User: A phenylalanine juts from a strand of this target, right beside a tryptophan. The protein is a LytTR family transcriptional regulator from Actinomycetes, and its partner is a helical minibinder.

Target: MVQLVCSQAVAERLRRELAAVQIAVDDDGWALVERGFDVPAGRPAVVFDPLDHVEVVRMLTTGLRGGTTGPPRMLTGQSGTSFTVIAPREVRYFEAAADGIVACTATGRYRVRETLAHYESAWAGLGFLRVNKSQLANLLHVIEIVPWFNSRYVLRLTGGAELEVSKTYAKRLRSALKM

Starting binder: SERAREIIEMLLNYNGRFKTKEELEEYLTKAEIEDGSDLSYELENAPEGEKDEIRREIEETVEMMRELIAELRRR

Modelled complex:
Amino acid sequence: MVQLVCSQAVAERLRRELAAVQIAVDDDGWALVERGFDVPAGRPAVVFDPLDHVEVVRMLTTGLRGGTTGPPRMLTGQSGTSFTVIAPREVRYFEAAADGIVACTATGRYRVRETLAHYESAWAGLGFLRVNKSQLANLLHVIEIVPWFNSRYVLRLTGGAELEVSKTYAKRLRSALKM
Amino acid sequence: SERAREIIEMLLNYNGRFKTKEELEEYLTKAEIEDGSDLSYELENAPEGEKDEIRREIEETVEMMRELIAELRRR
């Protein structure tokens, strides 16, 4: 059972998609909330970007029914007391920190449940590439590639982050970008 | 060499990333160890037909890192 907290246009799309996968919509249970709308108090909520409505339904179907699935197409990031559904395009890079793996986005830094190796494998086809032992970069967010010493590189990303590409990972970068 | 000089100049002038000569030397030394370790692992696990290229890459890496560190120390 899912409550929709979204615009009418998004609600029309979601009702069709949820009906197609036999997920009931009512006033009870947890809330599926479009970004920019008020999150209902006193119940679990999942916040999503309306552009991702198809993938959010797919994620819910996978979680509720336990069927066979390919790699995750969305991730759930925790920030404080809520969870945010994050599309791969929103992630600038992943980073191993002292307390776990973090997805770095324009809206914040979110702790995630999987390893760098997991995301490296699952999202390679989406433009994610390991650049060193502790960081996995989204190449779609790279603004500039700065030549460094010894065949290394520094990647400058949207939002100002700079990621160093070590020598052995630089081979993968050059191959991916046909450099 | 001129290439080593150019690289050290670039590193010393890169947005204040290295505050001191000693900080840069430590960084280069750590990078040398990292590259050597990673290339040695790659060599051990490579197909035999690729090993000669990896051996040459190790030699080139060691030579370049030695030149960079020597250039930095001359300053």

How do they meet?

Expert: All structures and binding outcomes here are computed, with none measured. Nonpolar binder side chains surround the target's Trp148 and Phe149, while acidic ones face its Lys133, Arg152, Lys167 and Lys171. Each design is compared with the template, the best binder so far.

User: What do the replacements F18W and M64E do to the starting binder?

Expert: Predicted affinity increases, and this design becomes the template. In the binder's loop, Phe18 has no lasting contact, whereas the larger Trp18 reaches the target's Trp148. Glu64, like the methionine before it, only grazes the target's Asn150. The added aromatic contact is a plausible cause, though neither replacement is tested alone.

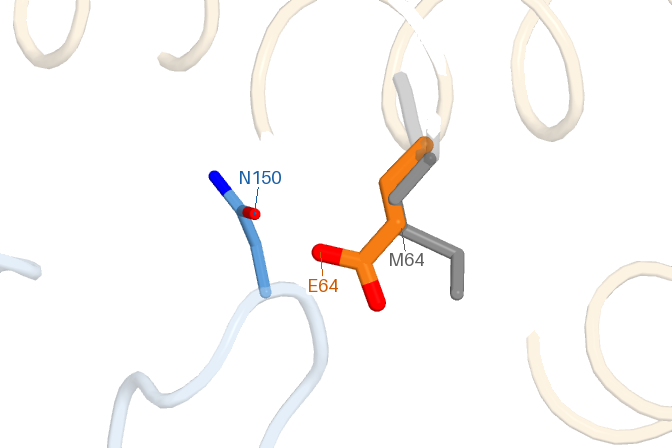
M64E beside the target's Asn150, with the old side chain gray, the new one orange and target residues blue. Dashes in these pictures mark polar contacts in a single prediction; the text counts only contacts that most of the models share.

User: And E34W, D35Y and L39R, in the second helix?

Expert: Predicted affinity decreases sharply, with no reliable binding arrangement. In the template, Glu34 and Asp35 form salt bridges with the target's Arg152, and Leu39 rests against its Lys167 and Thr168. Aromatic rings cannot supply those charges, and arginine may be repelled by the lysine.

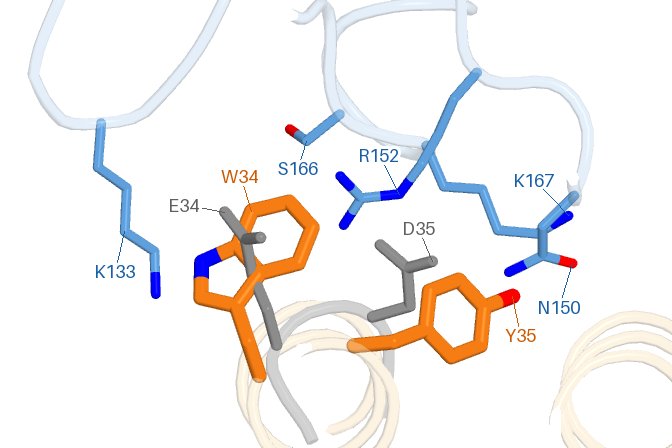
D35Y and E34W, overlaid on the template's pose, near target residues including Asn150, Arg152 and Lys167.

User: What about L11E, E34D and E64L?

Expert: These are expected to reduce affinity greatly, and the binder's placement becomes uncertain. Its Leu11, in the first helix, touches the target's Trp148 and Phe149, where burying a charge is probably costly. The shorter Asp34 or nonpolar Leu64 may also contribute.

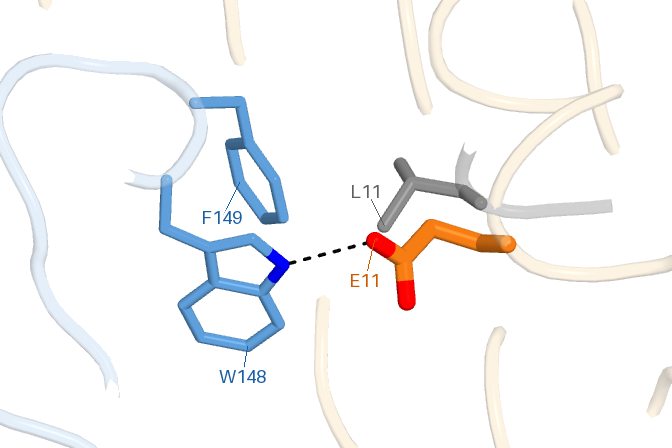
L11E beside the target's Trp148 and Phe149.

User: How does Y27F fare with E34P, E42L and L68K?

Expert: A large decrease in affinity is predicted, without a trustworthy model of the complex. Phe27 lacks the hydroxyl that lets the binder's Tyr27 hydrogen-bond to the target's Trp148 and Glu164. Proline can disrupt the helix, Leu42 cannot pair with the target's Lys171, and Lys68 puts a charge where leucine meets its Phe149.

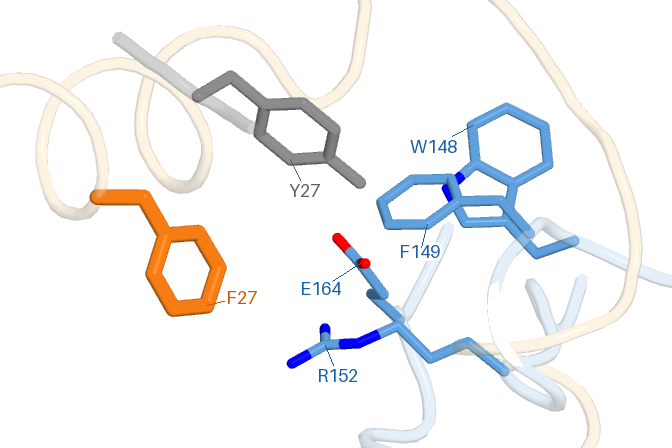
Y27F, overlaid on the template's pose, with the target's Trp148, Phe149, Arg152 and Glu164.

User: Suppose the replacements are M10D, R17F, D38H and E42S.

Expert: Predicted affinity decreases steeply, and no dependable pose emerges. The binder gives up the charges that pair Arg17 with the target's Glu164, Asp38 with its Lys133 and Glu42 with its Lys171. Aspartate also seems a poor substitute for Met10 against the target's Trp148.

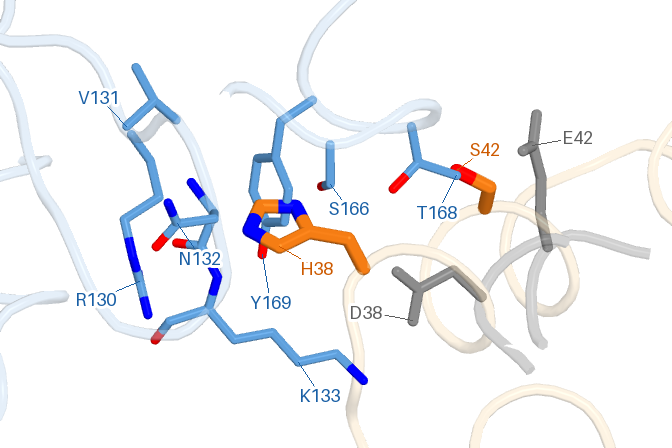
D38H and E42S, overlaid on the template's pose, near target residues including Lys133, Ser166 and Thr168.

User: What follows from E34V, E57M and M65K?

Expert: The combination is expected to reduce affinity substantially. The binder shifts, so Val34 meets the target's Phe149 instead of Arg152. Met57 loses the salt bridge to the target's Lys171, and Lys65 loses methionine's contacts with its Phe149 and Asn150. New contacts form elsewhere, but the binder's Tyr27, Leu28 and Ala31 all leave Phe149, which may outweigh them.

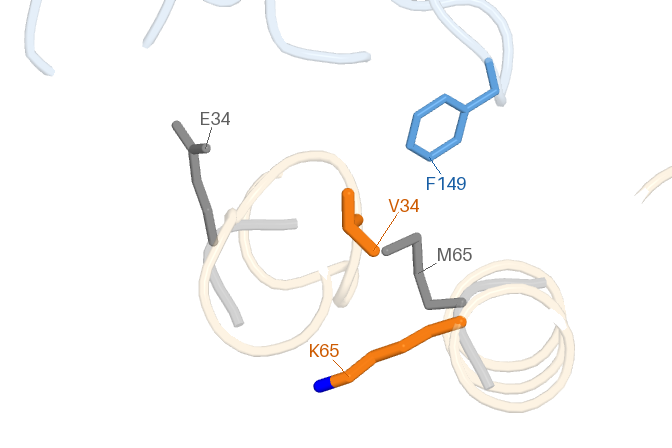
E34V and M65K near the target's Phe149, with the old binder overlaid on the new pose.

User: And I7T, D38E, E42D and L68Y?

Expert: Predicted affinity decreases markedly, leaving the pose unresolved. The binder's Ile7 and Leu68 both touch the target's Phe149, and both become more polar. The acid swaps keep their charge but alter the reach toward the target's Lys133 and Lys171. Their separate effects are unknown.

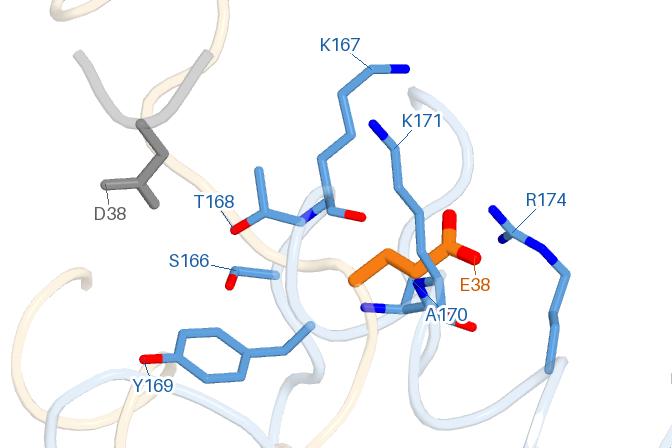
D38E, overlaid on the template's pose, near target residues including Lys167, Thr168 and Lys171.

User: What if I7T comes with just A31G?

Expert: That pair is expected to reduce affinity severely, with no convincing fit. The binder's Ile7 and Ala31 both lie against the target's Phe149. Threonine offers less nonpolar surface, while glycine removes a methyl group and may loosen the second helix.

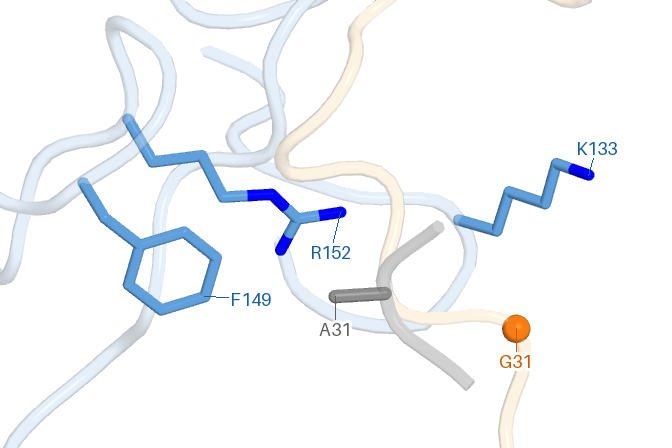
A31G, overlaid on the template's pose, with the target's Lys133, Phe149 and Arg152.

User: How about E34D, E64A and M65L?

Expert: Predicted affinity decreases greatly, and the arrangement is in doubt. Asp34 has less reach toward the target's Arg152, Ala64 gives up a marginal contact with its Asn150, and branched Leu65 may fit its Phe149 differently from methionine. These contacts hardly explain so large a loss.

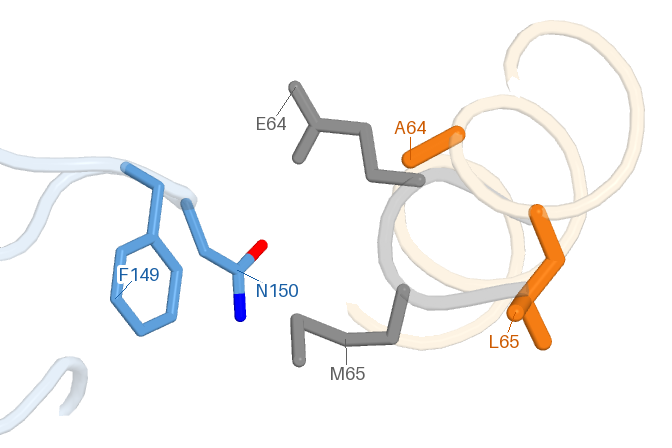
M65L and E64A, overlaid on the template's pose, beside the target's Phe149 and Asn150.

User: What happens with Y27W, E34D and L68V?

Expert: Again a large decrease in affinity is predicted, with no secure placement. Trp27 is bulkier and lacks tyrosine's hydroxyl for the target's Trp148 and Glu164, while Val68 may fall short of its Phe149. Asp34 recurs, but always alongside other replacements, so its role is unclear.

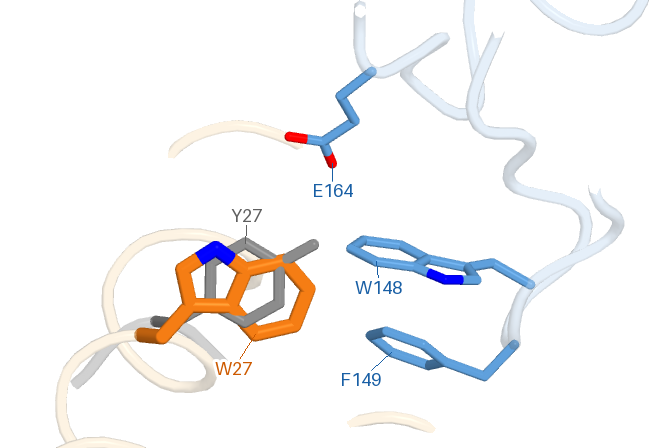
Y27W beside the target's Trp148, Phe149 and Glu164.

User: And M10R, L11M, G36Y and T61S?

Expert: Predicted affinity is essentially unchanged, so the template stays. Met11 preserves leucine's contacts with the target's Trp148 and Phe149. In the third helix, Ser61 still touches the target's Lys167 and adds a hydrogen bond to its Asn150. However, Arg10 loses contact with Trp148, and the binder's Tyr14 no longer rests against the target's Glu162. Position 36 stays off the interface. Gains and losses may cancel.

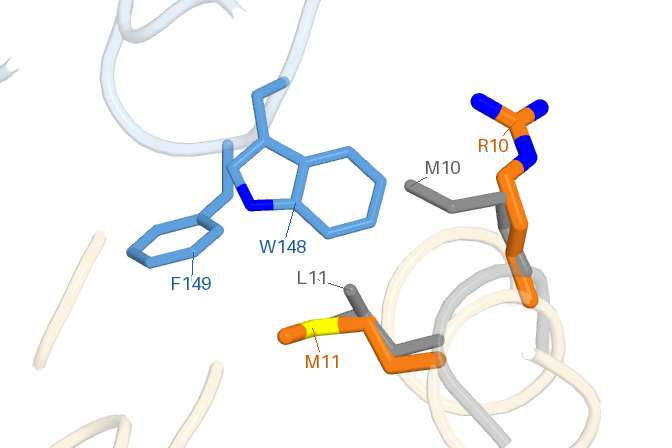
L11M and M10R near the target's Trp148 and Phe149.

User: What do L11R, E42Y and E64A do?

Expert: They are expected to reduce affinity drastically, and the model cannot place the binder reliably. Arg11 brings a charge to the target's aromatic pair, where leucine and methionine both fit. Tyr42 forfeits the salt bridge to the target's Lys171, and Ala64 has less reach toward its Asn150.

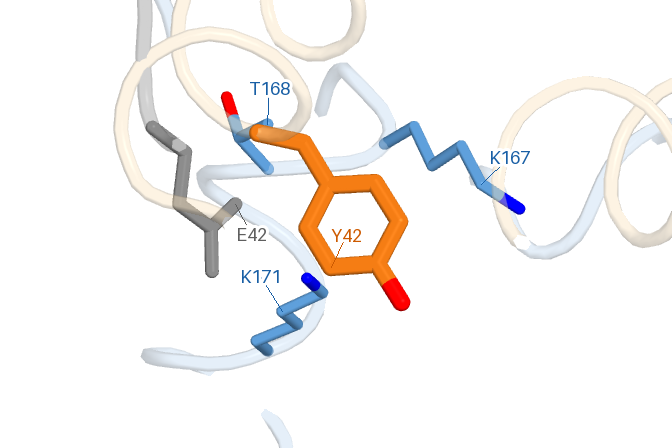
E42Y, overlaid on the template's pose, with the target's Lys167, Thr168 and Lys171.

User: What about E44A, E57D and T61S?

Expert: These are expected to enhance affinity, and all carry forward into the new template. Ser61 again adds a hydrogen bond to the target's Asn150. Asp57 keeps the salt bridge to its Lys171 but no longer leans on its Lys167, and position 44 touches the target neither before nor after. The hydrogen bond may help, although it also appears in the design with no net gain.

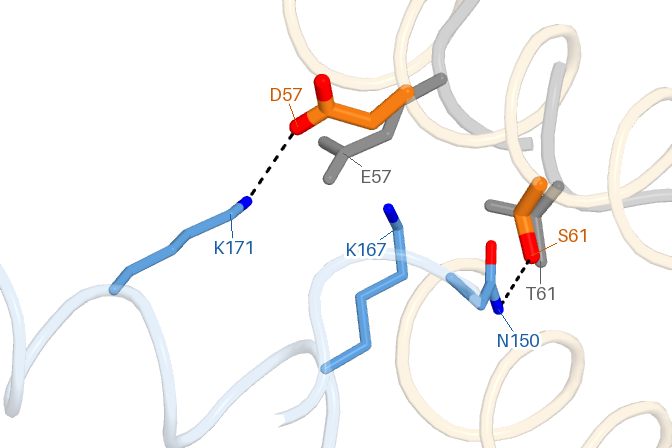
T61S and E57D with the target's Asn150, Lys167 and Lys171.

User: From there, how do L11K, L28F and L39N fare?

Expert: Predicted affinity decreases heavily, with no credible pose. Like the glutamate and arginine tried there, Lys11 probably suits the target's aromatic pair poorly. Phe28 may crowd the target's Phe149, and Asn39 lacks leucine's nonpolar surface for its Lys167 and Thr168.

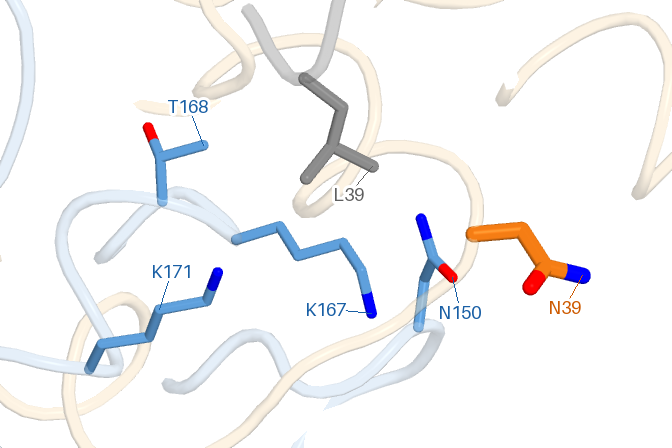
L39N, overlaid on the template's pose, with the target's Asn150, Lys167, Thr168 and Lys171.

User: And I7T, E32F, I33A and E34V?

Expert: Predicted affinity increases, making this design the template. Whereas Glu32 has no lasting contact, Phe32 settles against the target's Phe149 and Asn150, from which the binder's Met65 withdraws. Val34 loses the salt bridge to the target's Arg152, but the backbone of the binder's Ala31 now hydrogen-bonds to that arginine. Trp18 and Asp57 regain contact with the target's Trp148 and Lys167, respectively.

Position 7 only brushes Phe149 before and after, and position 33 stays clear. The new ring plausibly helps, though it is not isolated. I7T and E34V are evidently tolerable in this setting, despite appearing in poorer designs.

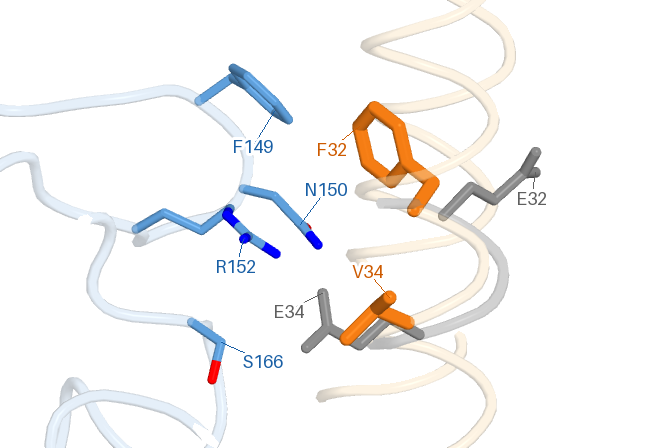
E32F and E34V with the target's Phe149, Asn150, Arg152 and Ser166.

User: What about R3K, K30R, E59R and R74S?

Expert: Predicted affinity holds about level, and the template is retained. None of these binder positions makes lasting contact with the target before or after, which probably explains the lack of effect.

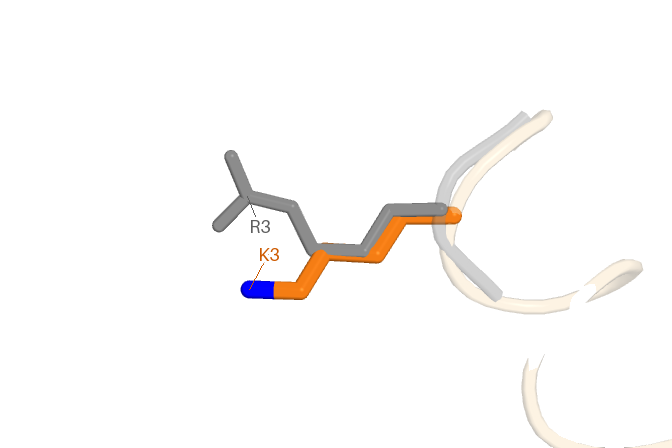
R3K, with no target residue close enough to be drawn.

User: Which design is best overall?

Expert: The one combining I7T, F18W, E32F, I33A, E34V, E44A, E57D, T61S and M64E. Its predicted affinity is far above the starting binder's, and its interface is modelled with confidence.

Final binder: SERARETIEMLLNYNGRWKTKEELEEYLTKAFAVDGSDLSYELANAPEGEKDEIRRDIEESVEEMRELIAELRRR

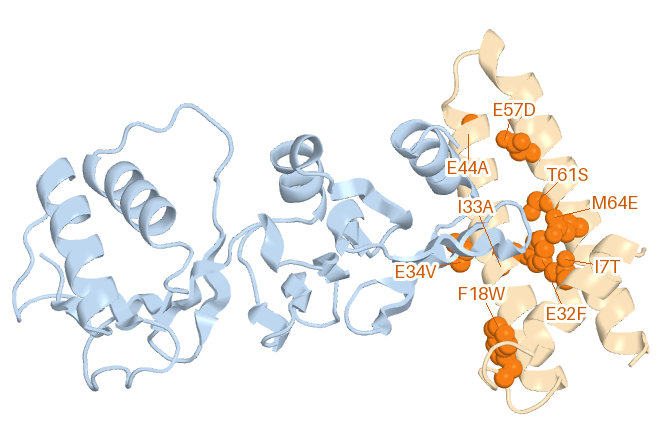
The final complex, with the target pale blue, the binder pale orange and side chains that differ from the start as orange spheres.

User: So what does this target want from a binder?

Expert: The predictions favor nonpolar cover for its Trp148 and Phe149, supplied by the binder's Met10, Leu11, Tyr14, Trp18, Leu28, Ala31, Phe32 and Leu68. Methionine also fits at position 11. The binder's Tyr27 combines a ring against Phe149 with hydrogen bonds to the target's Trp148 and Glu164.

Around that core, they favor complementary charges: the binder's Asp35, Asp38 and Asp57 pair with the target's Arg152, Lys133 and Lys171, respectively, and its Arg17 with the target's Glu164. The binder's Asp35, Ser61 and Glu64 hydrogen-bond to the target's Asn150, while its Leu39 lies along the target's Lys167 and Thr168.

The predictions argue against charge at binder position 11, replacing Tyr27, trimming Ala31 to glycine and removing several salt bridges at once, although each warning rests on combined replacements.